# A nanobody against a HicB family protein from Ruminococcus

Our target was a HicB family protein from Ruminococcus, annotated as a predicted nuclease of the RNase H fold. The sequence may cover just one domain.

Target sequence: MAKYAYPAIFKAEKSGYSVSFPDISGCFTQGDTLEEAKDNSKDALCLMLYDIEEKGEAIPEVSKLKEIQAKCKDIACIINCDTSEYRSHFKKLGLH

Starting nanobody: EVQLVESGGGLVQAGGSLRLSCVASGITSGLLYMAWYRQPPGNERDWVATIGIRRISYADSVKGRFTVSRDNAKNTLYLQMNSLEPEDTATYYCWDLLHQIWGQGTLVTVSS

Folding the sequences together gives this model.
């Protein structure tokens, strides 16, 4: 079980922020504030990486934050994820 | 082969309540990270609420009026909508992050 860090792009919208991960296809979420969007993105990232771990697929390469930020005017920052911590929450949902 | 089907939409007067359901089929993992979106007529799709493993979050416009919940035994996601306003008129969609799929939507119309 591993700790990960991936860059995320936070695009300001009329009502909050939308978040995407350049290195994780289809991984997106939203939040009403930047802080909420960061928290939601941690969950989204962890779930996608957990799924990759469970399938035994290759972990995506991580783009450099500076390169991502150079390509867009949106806020870019690193989101950290610990899949071992995230797995403990599955038991609370009754997942066996 | 995963499918999401929303239901529970309809016509309601302002101040009223509705409960939407989103039934998932073909899922064995449970409903891990789900969201509700809505698309007002002639407008873009807006985020409403997200229910993940650790947390639940709401768009500011619906906080205190809408409640999202899930029942993993029935593979069903719910949206309880109270104190409805005409501005809540939209087609409501559920989204599953893990399977990257949308439902087909259920129309909610709030009359003044």
């Amino acid at each position: 079980m591993a700790k990960y860090a991936y860059p995320a792009i936070f695009k300001a919208e009329k009502s909050g922020y939308s978040v995407s991960f350049p290195d994780i296809s289809g991984c997106f979420t939203q939040g009403d504030t930047l802080e909420e969007a960061k928290d939601n993105s941690k969950d989204a990232l962890c779930l996608m990486l957990y799924d990759i771990e469970e399938k035994g697929e290759a972990i995506p390469e991580v783009s450099k934050l500076k390169e991502i930020q150079a390509k867009c005017k949106d806020i870019a920052c690193i989101i950290n994820c610990d899949t071992s911590e995230y797995r403990s929450h599955f038991k609370k949902l009754g997942l066996h | 082969e995963v499918q999401l089907v929303e239901s529970g939409g309809g016509l309601v007067q302002a101040g009223g309540s509705l409960r939407l359901s989103c039934v998932a089929s073909g899922i064995t993992s449970g409903l891990l990270y789900m969201a509700w979106y809505r698309q007002p007529p002639g407008n873009e799709r807006d985020w409403v609420a997200t229910i993940g493993i650790r947390r639940i979050s709401y768009a500011d416009s619906v906080k205190g009026r809408f409640t999202v919940s899930r029942d993993n035994a029935k593979n069903t996601l719910y949206l309880q909508m109270n104190s409805l306003e005409p501005e809540d008129t939209a087609t409501y969609y559920c989204w599953d992050l893990l399977h990257q799929i949308w439902g087909q939507g259920t129309l909610v119309t709030v009359s003044s």

The site ran from a strand, Phe28 to Gly31, across an acidic helix carrying Asp39, Asp43 and Asp51, to a hydrophobic patch of Tyr86, His89, Phe90 and Leu93. All three of the nanobody's CDR loops reached it, as did some framework. Numbering is sequential along each chain, with no antibody scheme applied.

Every structure and change in binding we will discuss was computed, and none was measured. A script made each round of edits on the best nanobody so far, which we will call the working design.

## CDR2 and the hydrophobic patch

We begin with Ile53 to Val and Tyr58 to Ala. With these edits, binding was expected to stay about level with the starting design. Valine kept isoleucine's contacts with the target's Tyr86, His89, Phe90 and Leu93, while position 58 only grazed the target with either side chain. A smaller branched residue apparently served the patch, but the working design stayed as it was.

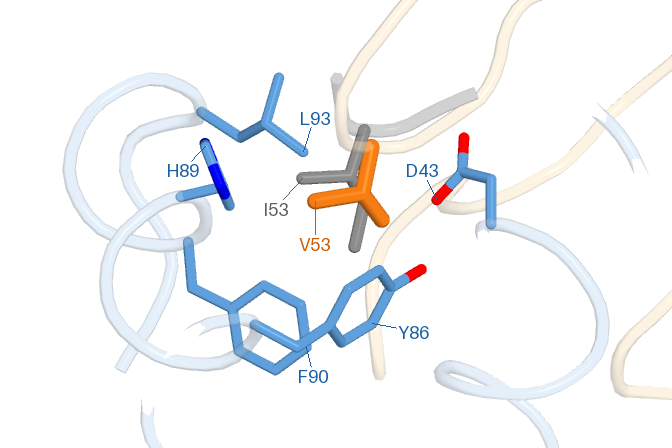
Ile53 to Val beside the target's Asp43, Tyr86, His89, Phe90 and Leu93, with the old side chain gray, the new one orange and target residues blue. Dashes in these pictures mark polar contacts in a single prediction; the text counts only contacts that most of the models share.

After Tyr33 to Trp and Ile53 to Arg, predicted affinity was lower. Tryptophan lost the tyrosine's hydrogen bonds to the target's Thr29 and Asn40. Arginine formed a salt bridge with the target's Asp43 but let go of Phe90 and Leu93, perhaps a poor exchange for hydrophobic contact.

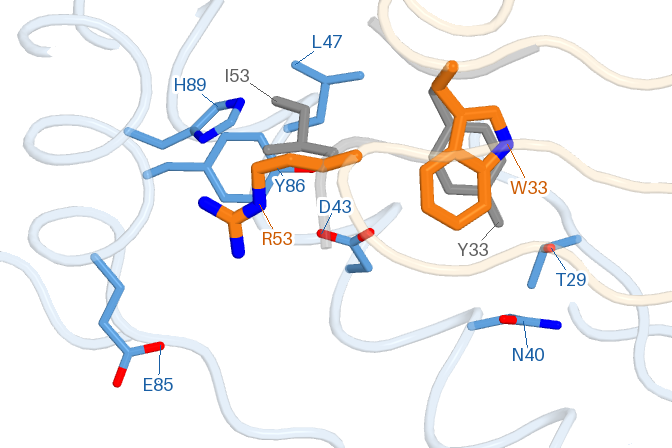
Tyr33 to Trp and Ile53 to Arg, with the target's Thr29, Asn40, Asp43, Tyr86 and His89.

## Along the acidic helix

Given Leu32 to Gln, Ser57 to Asp and Leu98 to Glu, the nanobody was predicted to bind far worse. It could not be placed reliably, so the new contacts are unknown. Ser57 had hydrogen-bonded to the target's Asn40, and Leu98 had rested against Asp51. Adding carboxylates along an acidic helix may have caused repulsion, and glutamine was a polar substitute for a leucine touching the target's Leu47 and Leu95.

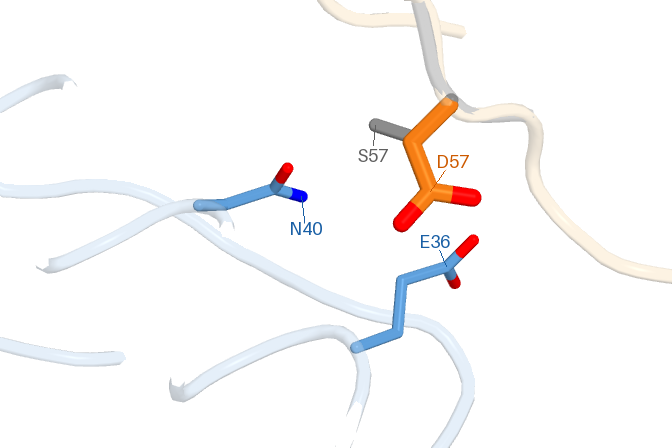
Ser57 to Asp, laid onto the earlier design's pose, near the target's Glu36 and Asn40.

With Arg55 to Lys and Leu97 to Phe, binding was expected to fall sharply, again without a dependable pose. Arg55 had paired with the target's Asp39 and hydrogen-bonded to Asn40, while Leu97 had nestled against Ala44 and Met48. Lysine preserved the charge, so crowding by the phenyl ring is one plausible explanation.

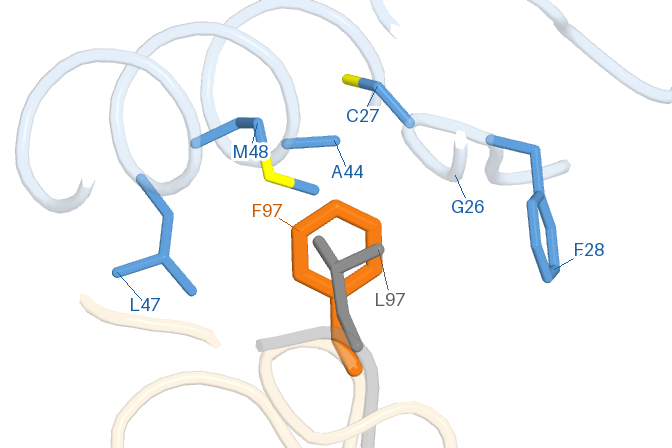
Leu97 to Phe among the target's Cys27, Phe28, Ala44, Leu47 and Met48.

After Arg54 to Asn, Arg55 to Tyr and Ser57 to Arg, predicted affinity was much lower, and the arrangement of the complex was uncertain. The edits removed the arginines that had bridged to the target's Asp43 and Asp39 and put a long side chain beside Asn40. We cannot tell which change mattered.

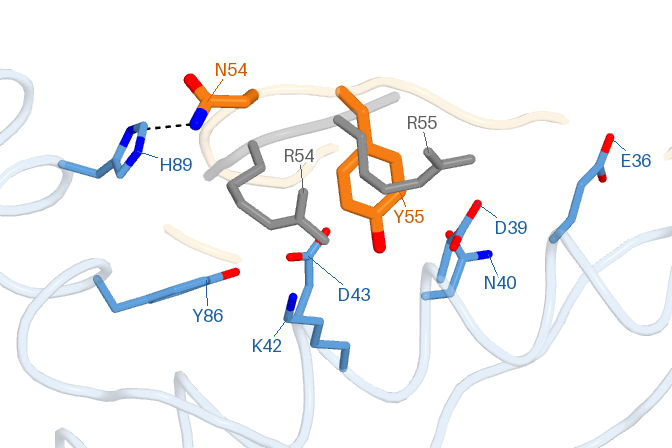
Arg55 to Tyr and Arg54 to Asn, with the target's Asp39, Asn40, Asp43 and His89.

The design with Tyr58 to Glu and Leu97 to Asn was predicted to bind far worse, with no trustworthy placement. Glutamate may have been unwelcome near the target's Asp32 and Glu36, and asparagine was probably a poor match for the nonpolar Ala44 and Met48.

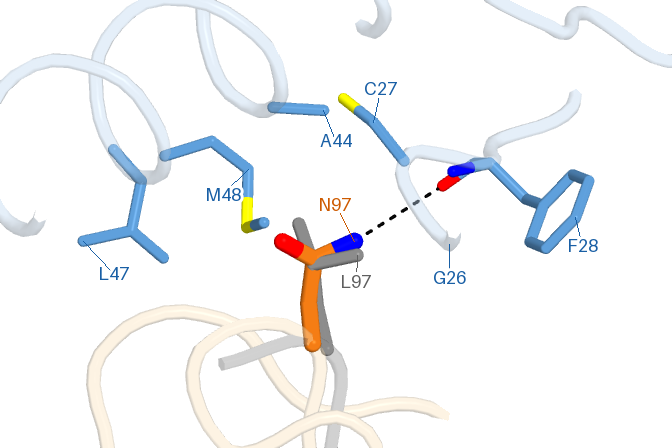
Leu97 to Asn beside the target's Phe28, Ala44, Leu47 and Met48.

## The rim and the base of the helix

With Gly30 to Asp alone, binding was expected to remain about the same. Glycine had only brushed the target's Leu95, whereas aspartate leaned on it and hydrogen-bonded to the backbone of His96. These contacts at the rim brought no clear benefit, and the edit was not kept.

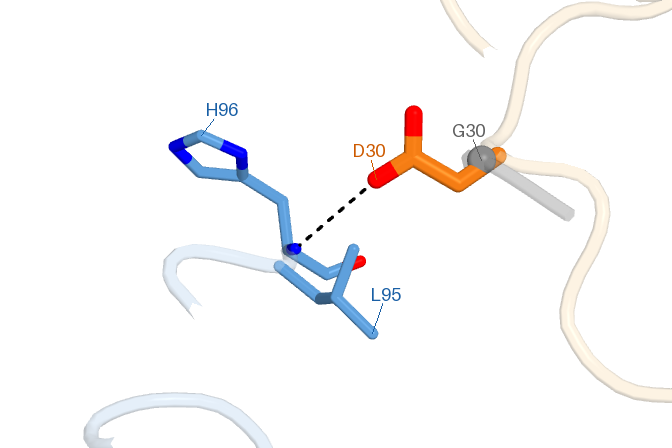
Gly30 to Asp next to the target's Leu95 and His96.

After Tyr58 to Lys and Leu97 to Gln, predicted affinity was lower. Lysine stayed at the margin and formed no salt bridge. Glutamine reached the backbone of the target's Phe28 and touched Leu47, but gave up Ala44 and Met48. The new hydrogen bond probably did not repay the lost nonpolar fit.

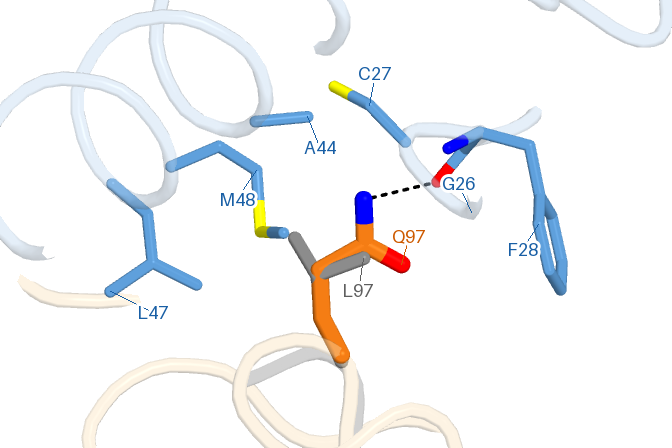
Leu97 to Gln, with the target's Phe28, Ala44, Leu47 and Met48.

## Around the target's Asp43

Given Arg54 to Thr, Ser57 to Tyr and Tyr58 to Phe, the nanobody was predicted to bind about equally well. Threonine replaced the salt bridge to the target's Asp43 with hydrogen bonds, tyrosine lay against Asp39 and Asn40, and phenylalanine remained peripheral. That salt bridge thus seemed dispensable, though the starting sequence remained the working design.

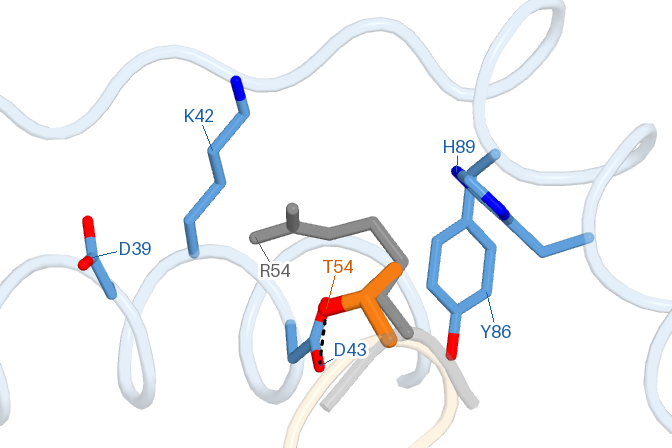
Arg54 to Thr near the target's Asp39, Lys42, Asp43, Tyr86 and His89.

With Arg54 to Phe alone, binding was expected to increase. The salt bridge disappeared, but the ring still touched the target's Asp43 and His89 and also reached Lys42, Cys46, Glu85 and Tyr86. The backbone of binder residues 53 to 55 now hydrogen-bonded to Asp43. Filling this space between helices probably outweighed the lost charge pair, and this became the working design.

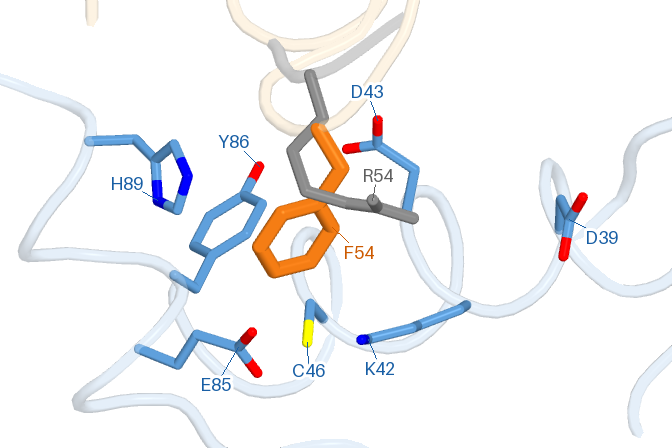
Arg54 to Phe among the target's Lys42, Asp43, Cys46, Glu85, Tyr86 and His89.

## CDR1 across the helix

After Tyr33 to Phe, predicted affinity was about the same. Removing the hydroxyl cost the hydrogen bond to the target's Thr29, while the ring stayed against Asp43, Ala44 and Leu47. That bond apparently contributed little, and the edit was set aside.

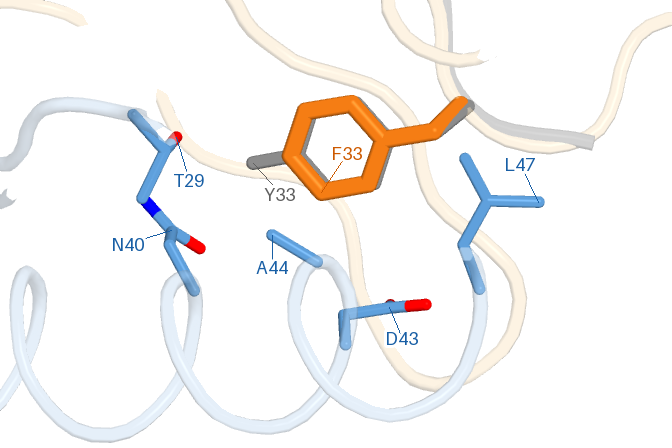
Tyr33 to Phe beside the target's Thr29, Asp43, Ala44 and Leu47.

The design with Ser29 to Arg and Tyr33 to Asn was predicted to bind better. Serine had hardly reached the target, but arginine stretched along its Tyr50 and Glu54 and formed a salt bridge with Asp51. Asparagine largely withdrew from the surface the tyrosine had covered. The arginine is the likelier source of the gain, although it was not tested alone. Both edits entered the working design.

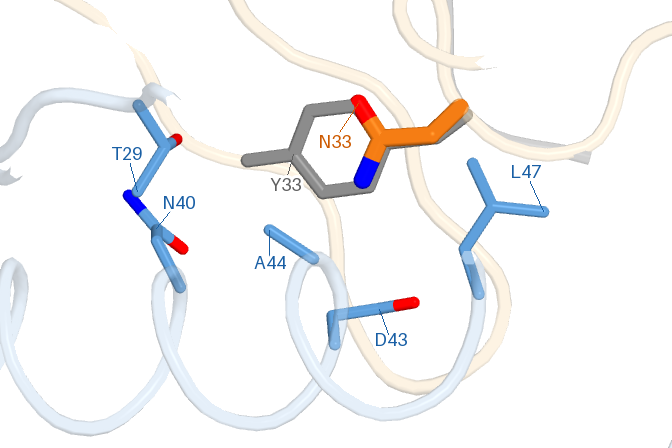
Tyr33 to Asn, with the target's Thr29, Asn40, Asp43, Ala44 and Leu47.

## CDR3 and the hydrophobic patch

With Leu98 to Val and Gln100 to Asn, binding was expected to drop steeply, and no reliable pose emerged. Leu98 had contacted the target's Leu47 and Asp51, and Gln100 had lain against Gly26. Both replacements were shorter and may have fallen short of those partners.

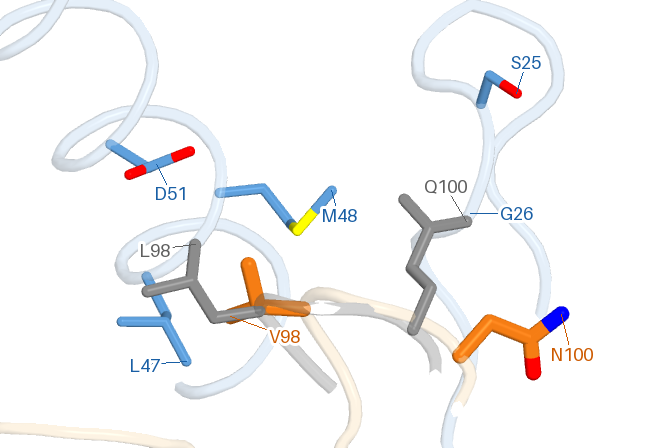
Leu98 to Val and Gln100 to Asn near the target's Gly26, Leu47 and Asp51.

After Ile53 to Tyr and Gln100 to Glu, predicted affinity was much lower. Tyrosine kept the patch contacts and added hydrogen bonds to the backbone of the target's His89 and Phe90. However, the binder's neighboring Phe54 lost Lys42 and Cys46, and glutamate only skimmed Gly26. The larger ring may have displaced the loop, or the added charge may have been costly.

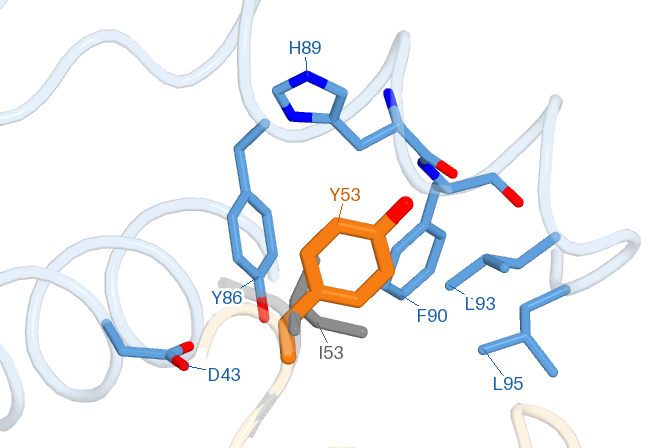
Ile53 to Tyr against the target's Tyr86, His89, Phe90 and Leu93.

## The three loops across the site

Given Leu32 to Ala, Phe54 to Arg and Arg55 to Thr, the nanobody was predicted to bind better, and all three edits were carried forward. Alanine kept the target's Leu47 and Phe90 but released Tyr50 and Leu95, while the binder's Arg29 gained contact with Phe90. The restored Arg54 hydrogen-bonded to the target's His89. Threonine gave up the salt bridge to Asp39 and hydrogen-bonded to Asp43. With so much contact surrendered, these changes do not readily explain the gain.

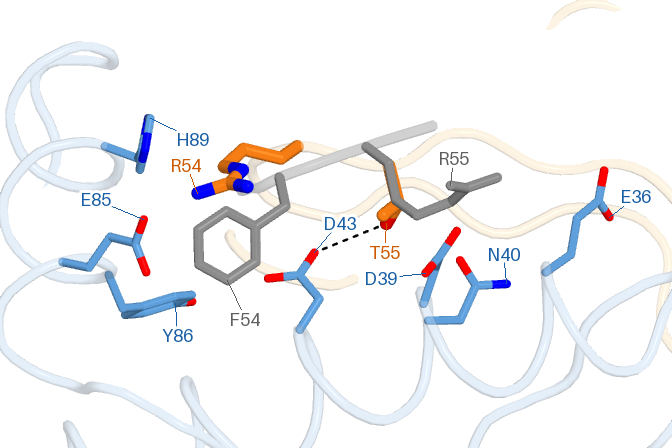
Phe54 to Arg and Arg55 to Thr, with the target's Asp39, Asn40, Asp43 and His89.

With Gly30 to Ser, Asn33 to Gly and Gln100 to Trp, binding was expected to decrease greatly, and the pose was unresolved. The two CDR1 positions had made only glancing contact, but Gln100 had hydrogen-bonded to the backbone of the target's Ser25. Tryptophan may not have fitted there, or moving a glycine may have altered CDR1's shape.

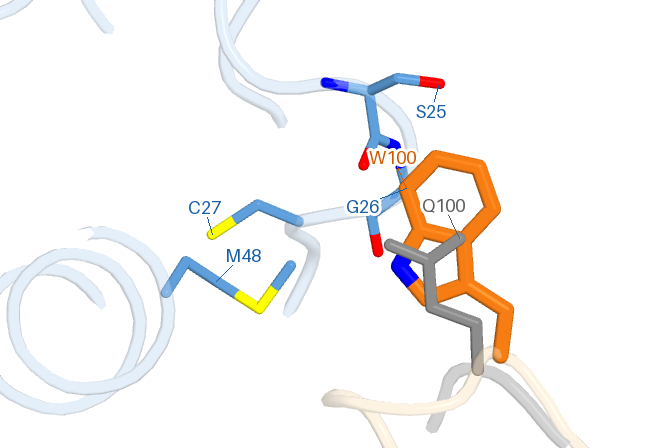
Gln100 to Trp, laid onto the earlier design's pose, beside the target's Ser25, Gly26, Cys27 and Met48.

After Arg54 to Ala and Ser57 to Asp, predicted affinity was far lower, with no credible placement. Alanine could not supply arginine's hydrogen bond to the target's His89. Aspartate at 57 again brought negative charge toward the target's Glu36, which may have compounded the loss.

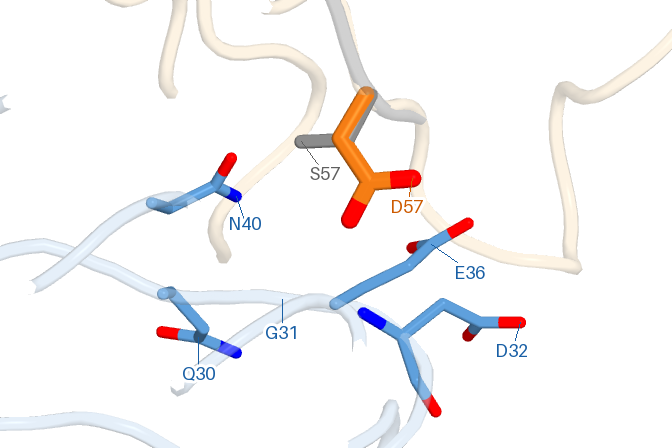
Ser57 to Asp, laid onto the earlier design's pose, near the target's Asp32, Glu36 and Asn40.

The design with Arg29 to Ser, Ile53 to Phe and Gln100 to Asn was predicted to bind far worse and could not be positioned with confidence. It removed the arginine bridging to the target's Asp51, put a ring into the hydrophobic patch and shortened the side chain that had reached Ser25. Any of these could have been responsible.

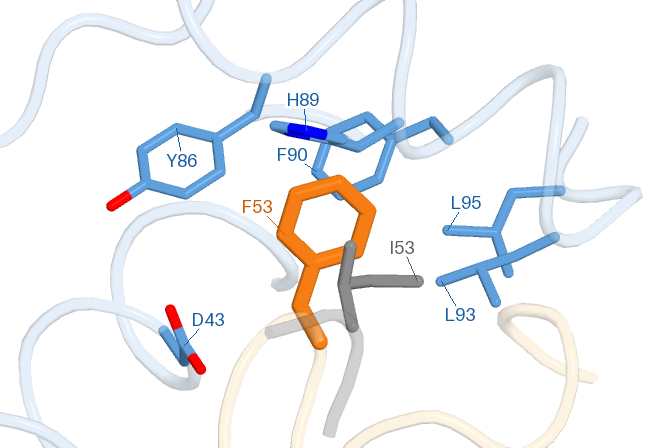
Ile53 to Phe beside the target's Tyr86, His89, Phe90 and Leu93.

With Tyr58 to Asn and Leu98 to Asp, binding was expected to fall far below that of the working design. Position 58 stayed marginal. Aspartate still touched the target's Leu47 but sat close to Asp51, making repulsion between like charges the likely problem.

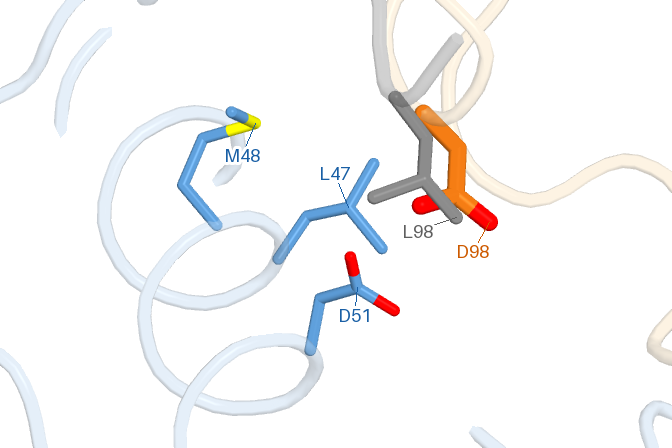
Leu98 to Asp next to the target's Leu47, Met48 and Asp51.

## The whole interface

The best design overall carried Ser29 to Arg, Leu32 to Ala, Tyr33 to Asn and Arg55 to Thr, with position 54 back at arginine. It was predicted to bind far better than the start, through a confidently modelled interface.

Final nanobody: EVQLVESGGGLVQAGGSLRLSCVASGITRGLANMAWYRQPPGNERDWVATIGIRTISYADSVKGRFTVSRDNAKNTLYLQMNSLEPEDTATYYCWDLLHQIWGQGTLVTVSS

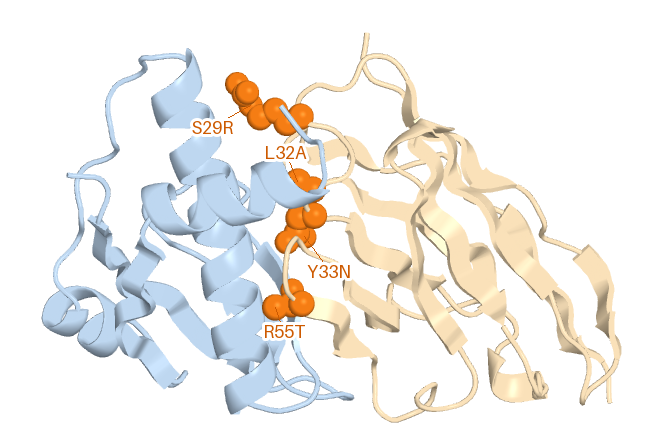
The final complex, with the target pale blue, the binder pale orange and side chains that differ from the start as orange spheres.

So what does this target want? Most edits came in groups, so these lessons are largely inferences. The predictions favored arginine at binder position 29, reaching the target's Asp51, and a branched aliphatic residue at 53 on the Tyr86 to Leu93 patch. At 54, phenylalanine helped on its own, while arginine served alongside Ala32 and Thr55. Hydrogen bonds to the target's Asp43 could stand in for salt bridges, and position 33 did not need a ring.

They also favored keeping the binder's leucines at 97 and 98 against the target's Ala44 and Leu47, and Gln100 beside Ser25 and Gly26, since every design that altered one of them was predicted to bind worse. The binder's Trp47 and Trp95, never edited, covered the target's strand. The choices to avoid, by these predictions, were arginine or an aromatic ring at 53, polar or larger residues at 97, and new acidic side chains at 57, 58, 98 or 100, especially those facing the target's own carboxylates.